The target is large ribosomal subunit protein bL9.

Target sequence: MNVILTQDVYKLGSLGDEVNVKPGYARNFLIPQGKAVPMTRGNQKMVEHHRAILAKKRALAIDESKALEAKLEALELLFKVKAGESGKLFGSVTLKQIADEVHAQGIEVDRRLFALAAPIKSLGTHLVTVKLHTEVYAELKIKVAAEEIIKDAKAKALEAGLDYEEEPEAPKAKPRREETPEEEA

Starting minibinder sequence: GGEDFEEEFVLALLAFLFFYNYYLRRYRRNLRRYRGDPYALRYFRRRFQRNMRRLRRAFRRLLRQ

All structures and binding effects described here come from computation, and none has been measured.

Assuming the binder acquires Leu14→Phe/Leu24→Pro, the complex is predicted to be less stable. Both positions lie in the binder's first helix, where Leu14 rests against the target's Lys143, Ala145 and Ile149, and Leu24 only grazes its Gln105. The variant cannot be placed reliably on the target, so there are no new contacts to read. A mid-helix proline removes a backbone hydrogen bond, and phenylalanine may be too bulky for the leucine's site, so either could be responsible. The starting design remains the current lead.

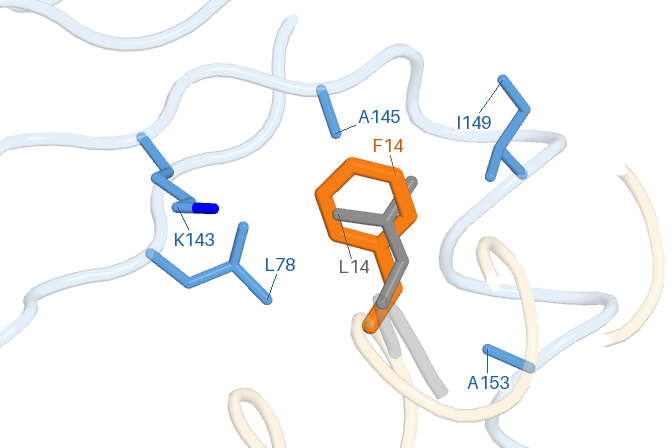
Leu14→Phe, with the old side chain in gray, the new one in orange, and target residues including Lys143, Ala145 and Ile149 in blue. In every panel, a dashed line is a polar contact in that particular model; some don't hold up in repeat predictions, and the text doesn't count them.

In the Phe18→Tyr/Arg47→Trp variant, the binder's predicted hold on the target is weaker. In the current lead, Phe18 lies against the target's Leu78, Lys154 and Tyr164, while Arg47, on the binder's second helix, forms a salt bridge with target Glu165. No dependable model of the new complex emerges. Burying a hydroxyl and giving up a charge pair are both plausible costs, and neither mutation is kept.

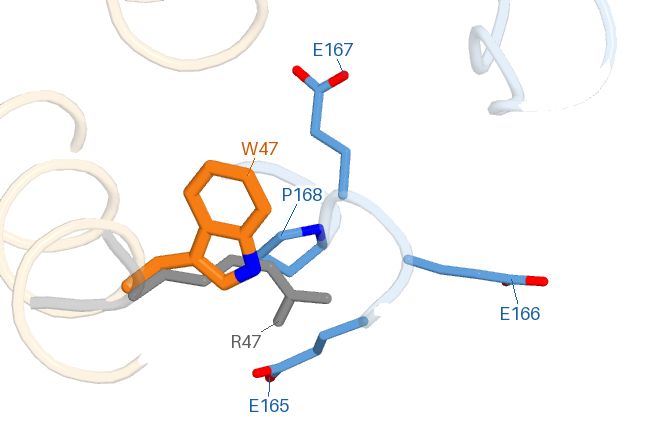
Arg47→Trp beside target residues Glu165, Glu166, Glu167 and Pro168.

Asn21→Phe probably makes a far worse binder, according to the prediction. The binder's Asn21 hydrogen-bonds to the backbone of target Glu76, which a phenyl ring cannot do. The variant finds no convincing binding mode, and I would infer that this first-helix site needs a polar group, has little room for a ring, or both. The mutation is dropped.

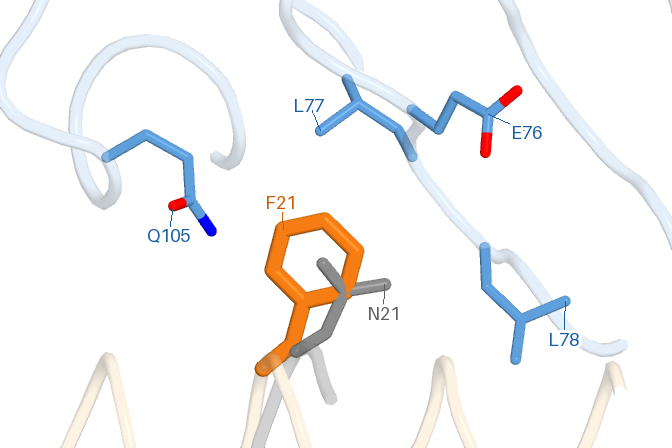
Asn21→Phe with target residues Glu76, Leu77, Leu78 and Gln105.

It seems from the modelling that the Leu55→Ala/Ala58→Ser variant binds far less strongly than the current lead. Both original side chains project from the second helix onto target Leu162. Shortening one and making the other polar would plausibly strip that leucine of its hydrophobic cover, although the variant's placement is too uncertain to confirm this. The pair is discarded.

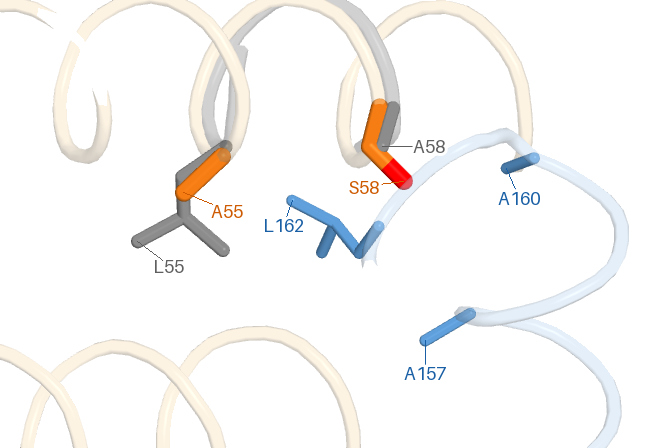
Leu55→Ala/Ala58→Ser near target residues Ala157, Ala160 and Leu162.

With Phe19→Trp, the binder is expected to bind much less avidly. Its Phe19 nestles among the target's Ala157, Leu162 and Tyr164. Tryptophan is also aromatic, yet it yields no trustworthy complex, which suggests that the larger indole does not fit the space. Phenylalanine stays.

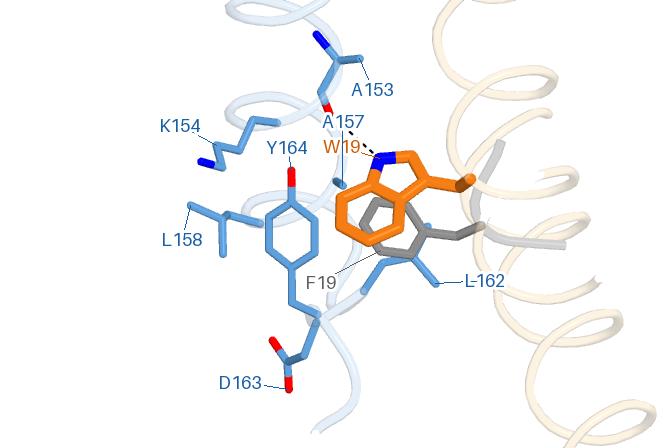
Phe19→Trp among target residues including Ala157, Leu162 and Tyr164.

If Leu11→Asn/Leu24→Ala is introduced, predicted binding is far worse. The binder's Leu11 lies along a target helix, touching Ile149, Asp152, Ala153 and Lys156, whereas its Leu24 is marginal to the interface. I suspect the polar asparagine, a poor substitute for that nonpolar packing, but the mutations come together and the variant has no well-defined position. Neither is carried forward.

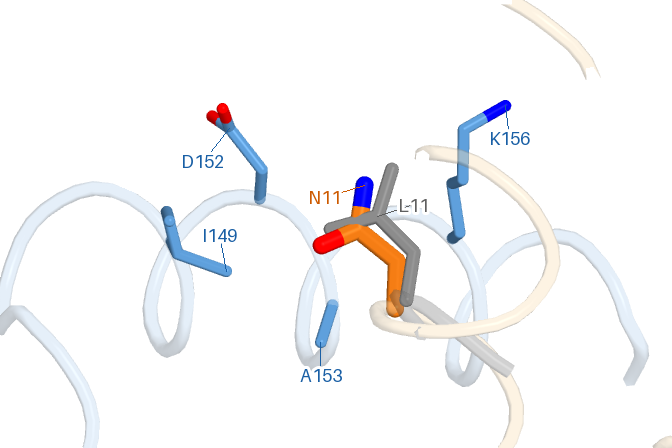
Leu11→Asn, laid onto the earlier design's pose, with target residues Ile149, Asp152, Ala153 and Lys156.

Assuming the binder takes on Tyr22→Arg, the computed complex is far less stable. Tyr22, in the first helix, leans on target Tyr164 and hydrogen-bonds to the backbone of target Glu165. Arginine might look attractive beside this acidic stretch, but no reliable arrangement results. Its flexible, charged side chain probably replaces the ring's packing poorly, and the starting design is still the current lead.

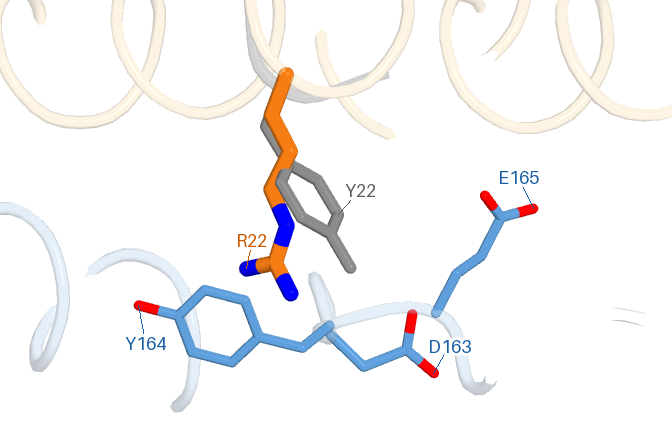
Tyr22→Arg, superimposed on the earlier design's pose, with target residues Asp163, Tyr164 and Glu165.

In the Tyr20→Arg/Arg28→Tyr variant, the modelled hold on the target is stronger. The binder's Tyr20 has no consistent partner, whereas arginine there hydrogen-bonds to the backbone of target Ala74. Further along the first helix, Tyr28 keeps the old arginine's contact with target Gln105 and extends to Gly106, where the lack of a side chain may let a flat ring approach. That same Gln105 also gains a hydrogen bond from binder Asn21 and firmer packing from binder Leu24. The credit cannot be divided, and both mutations enter the current lead.

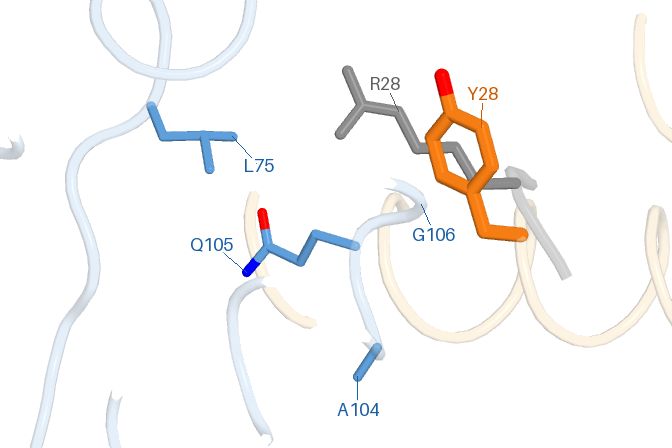
Arg28→Tyr with target residues Leu75, Ala104, Gln105 and Gly106.

Ala58→Val is predicted to be a roughly neutral change. Valine touches the target's Ala160 and Leu162, just as alanine does in the current lead. Elsewhere, binder Phe19 picks up target Leu158, while binder Arg61 stops packing against Ala160. There seems to be room for a slightly larger nonpolar group but no clear reward, so the current lead stands.

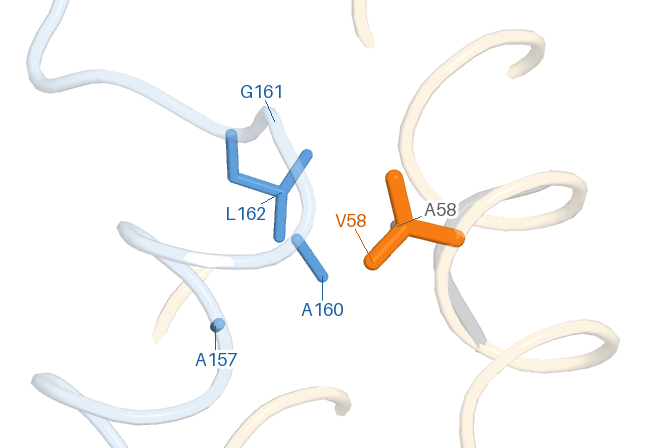
Ala58→Val beside target residues Ala157, Ala160, Gly161 and Leu162.

It appears that the Asn21→Gln/Ala58→Val variant binds more strongly than the current lead in the model. The binder's Asn21 hydrogen-bonds to target Gln105 and the Glu76 backbone. Glutamine, one methylene longer, instead packs against the target's Leu77 and Glu101, hydrogen-bonds to Glu101 and the Leu78 backbone, and engages Gln105 through its own backbone. Val58 keeps the alanine's partners, while binder Leu11 loses touch with target Ile149. Since valine alone is neutral, glutamine's reach is the likely source of the gain. Both mutations are carried forward.

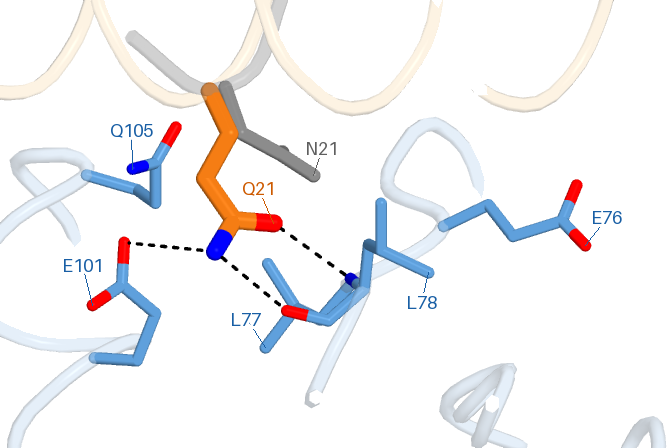
Asn21→Gln with target residues Glu76, Leu77, Leu78, Glu101 and Gln105.

With Asn51→Gln, the prediction is that the binder may well bind just as before. This second-helix residue hydrogen-bonds to target Glu165 at either length, and glutamine adds some packing against it. Binder Leu11 also regains target Ile149, and binder Arg54 bonds to the target's Gly161 backbone. These additions bring no evident benefit, perhaps because asparagine already reaches its partner, and the mutation is not kept.

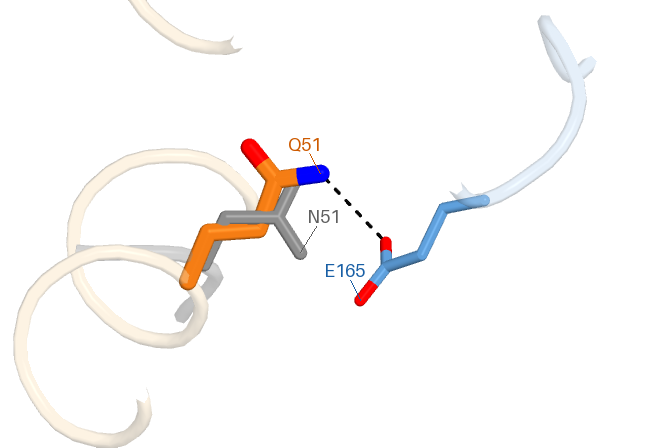
Asn51→Gln next to target residue Glu165.

If Phe18→Gln/Tyr22→Val is made, the binder is expected to bind far worse. The two rings sit a turn apart on the first helix and both contact target Tyr164, with Phe18 also meeting target Lys154. Without them the binder has no credible placement. Removing both probably dismantles the hydrophobic patch around the target's tyrosine, so the current lead is retained.

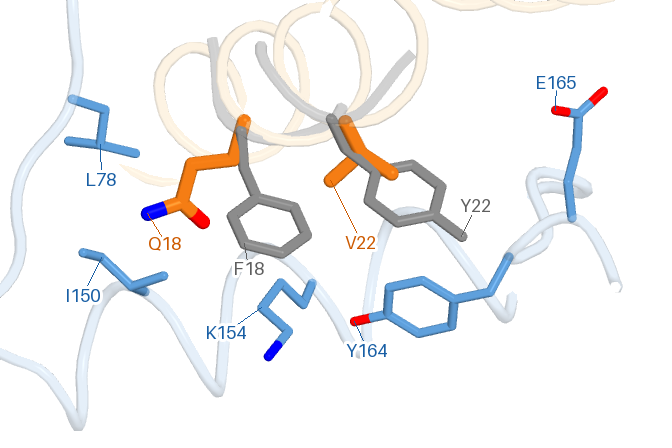
Phe18→Gln/Tyr22→Val, laid onto the earlier design's pose, with target residues including Lys154, Tyr164 and Glu165.

Assuming the binder acquires Arg26→Pro/Arg42→Lys, the complex is predicted to be much less stable. Binder Arg26 forms salt bridges with the target's Glu165 and Glu167 and hydrogen-bonds to its Glu166 backbone, while binder Arg42 makes no lasting contact. The new complex is too uncertain to inspect. Proline is the likelier culprit, since it removes the charge and can distort the first helix, but it is not tested alone. Both mutations are dropped.

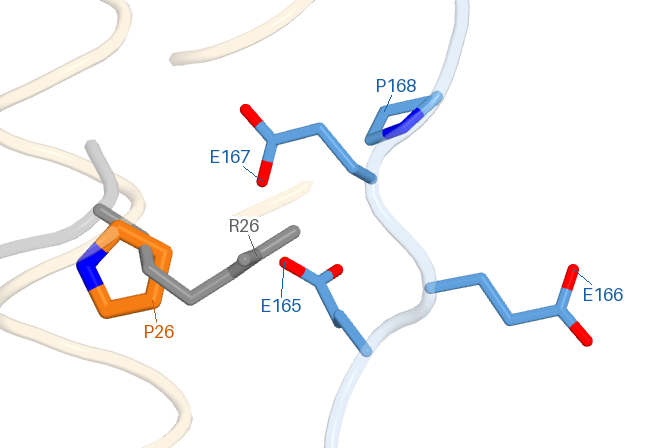
Arg26→Pro, superimposed on the earlier design's pose, with target residues Glu165 through Pro168.

In the Asn51→Arg variant, the computed hold on the target is essentially unchanged. In place of asparagine's hydrogen bond to target Glu165, arginine bonds to that residue's backbone and forms salt bridges with the neighbouring Asp163 and Glu167. However, the binder's Arg26 and Arg29 lose their bridges to Glu167, and its Arg47 loses the one to Glu165. The new charge seems mostly to redistribute acidic partners that are already engaged, and Asn51 stays.

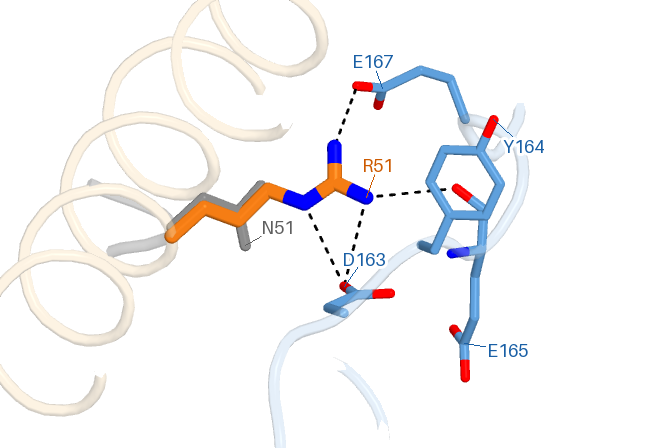
Asn51→Arg with target residues Asp163, Tyr164, Glu165 and Glu167.

Tyr22→Leu/Tyr28→Phe is probably neutral for predicted binding. Binder Leu22 still packs against target Tyr164, though the hydrogen bond to the Glu165 backbone is gone, and binder Phe28 covers target Gln105 and Gly106 as tyrosine does. Nearby contacts shift, with binder Phe18 slipping off Tyr164. Neither hydroxyl looks essential, and the contrast with Tyr22→Arg suggests that position 22 mainly needs nonpolar bulk. The current lead keeps its tyrosines.

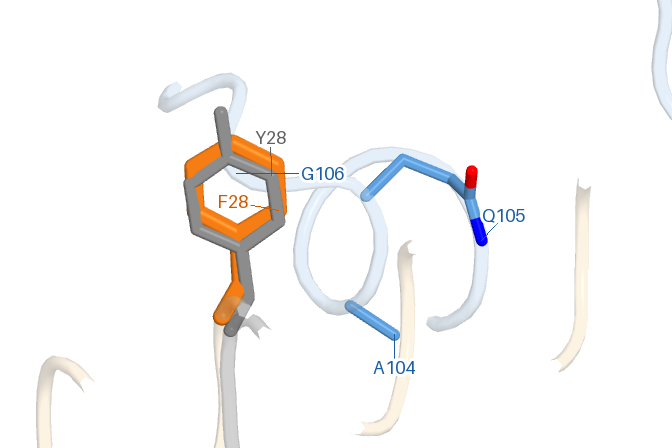
Tyr28→Phe beside target residues Ala104, Gln105 and Gly106.

It seems that the Leu17→Ile/Arg26→Gln variant has about the same modelled affinity as the current lead. Isoleucine retains the leucine's contacts with target Glu76 and Lys143 but loses Leu78, which binder Phe18 picks up. Binder Gln26 merely rests against target Glu167, without the arginine's salt bridges or backbone hydrogen bond. That charge therefore looks dispensable, which points toward helix distortion in the earlier proline variant. Neither mutation is adopted.

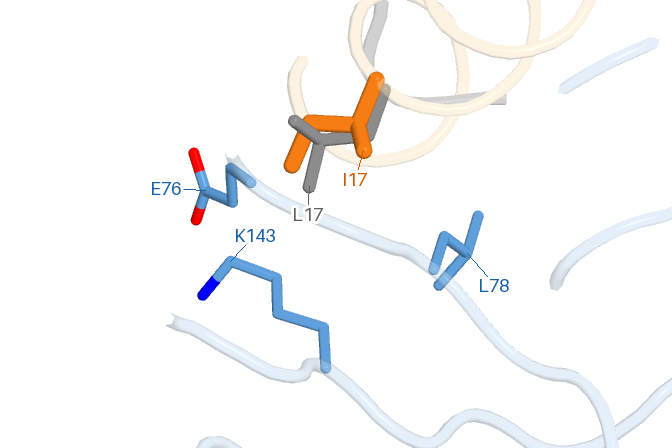
Leu17→Ile with target residues Glu76, Leu78 and Lys143.

With Leu24→Thr, the binder may well bind more avidly, the prediction suggests. Threonine packs against target Gln105 just as leucine does, while binder Phe44 gains target Pro168 and binder Phe19 loses target Leu158. A smaller, partly polar side chain may suit a glutamine neighbour, but the contacts do not really explain the improvement. This variant becomes the current lead.

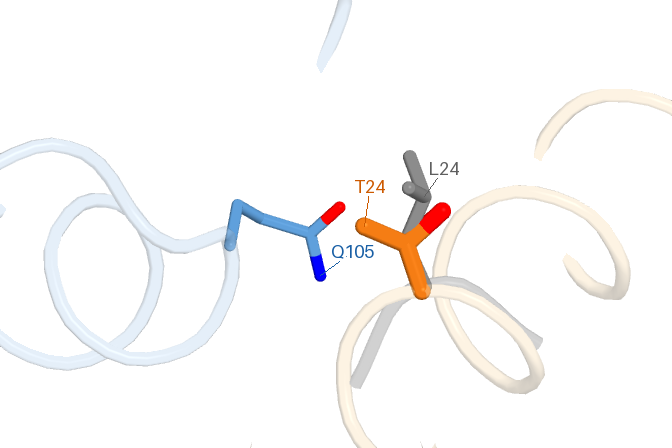
Leu24→Thr next to target residue Gln105.

If Leu14→Pro/Tyr28→Phe is introduced, the binder is predicted to bind worse. Its Leu14 sits against target Ala145 and Ile149, whereas proline only brushes the target's Leu78, Ile149 and Ala153. Binder Phe28 preserves the contacts with target Gln105 and Gly106 and is tolerated in an earlier pairing. The loss therefore probably comes from proline, through poorer packing and strain in the first helix, and the variant is set aside.

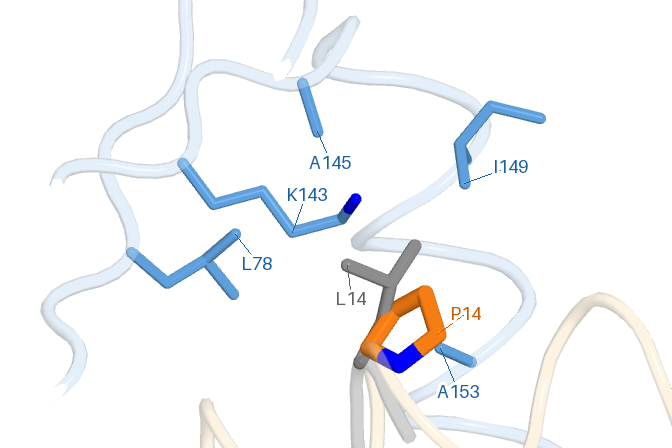
Leu14→Pro with target residues including Leu78, Ala145, Ile149 and Ala153.

The best design overall carries Tyr20→Arg/Asn21→Gln/Leu24→Thr/Arg28→Tyr/Ala58→Val. It is predicted to bind far better than the starting design, and its interface is modelled with confidence.

Final sequence: GGEDFEEEFVLALLAFLFFRQYYTRRYYRNLRRYRGDPYALRYFRRRFQRNMRRLRRVFRRLLRQ

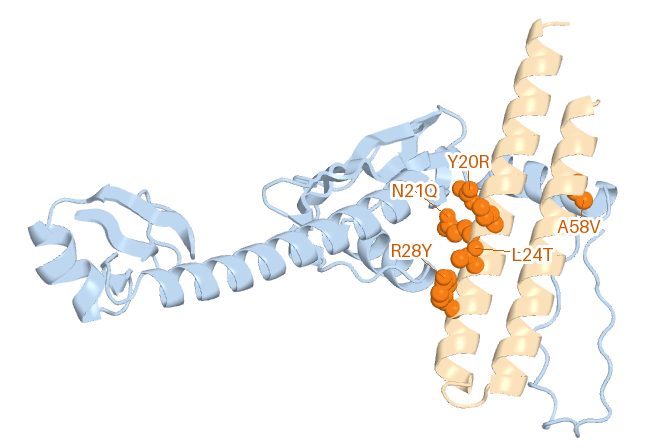
The whole final complex, with the target in pale blue, the binder in pale orange, and side chains that differ from the start as orange spheres.

The predictions favor a binder with a well-fitted hydrophobic face on its first helix. That means leucines at 11 and 14 against the target surface around Ile149, an aliphatic residue at 17, and phenylalanines at 18 and 19 with tyrosine or leucine at 22 around target Tyr164. On the second helix, they favor keeping Leu55 and a small nonpolar residue at 58, near target Leu162.

The predicted gains cluster near the target's Glu101 and Gln105, where the preferred binder residues are glutamine at 21 for hydrogen bonding, threonine at 24 and an aromatic ring at 28. Arg20 accompanies that ring, although its hydrogen bond does not persist in the final model. The target's acidic stretch from Asp163 to Glu167 is met by the binder's Arg29, Arg47, Asn51 and Arg54, and a further arginine at 51 adds no clear benefit. The models argue against a phenyl ring at 21, a larger ring at 19 and arginine at 22. Less directly, because these mutations come in pairs, they also disfavor prolines in the first helix and polar replacements within the hydrophobic face.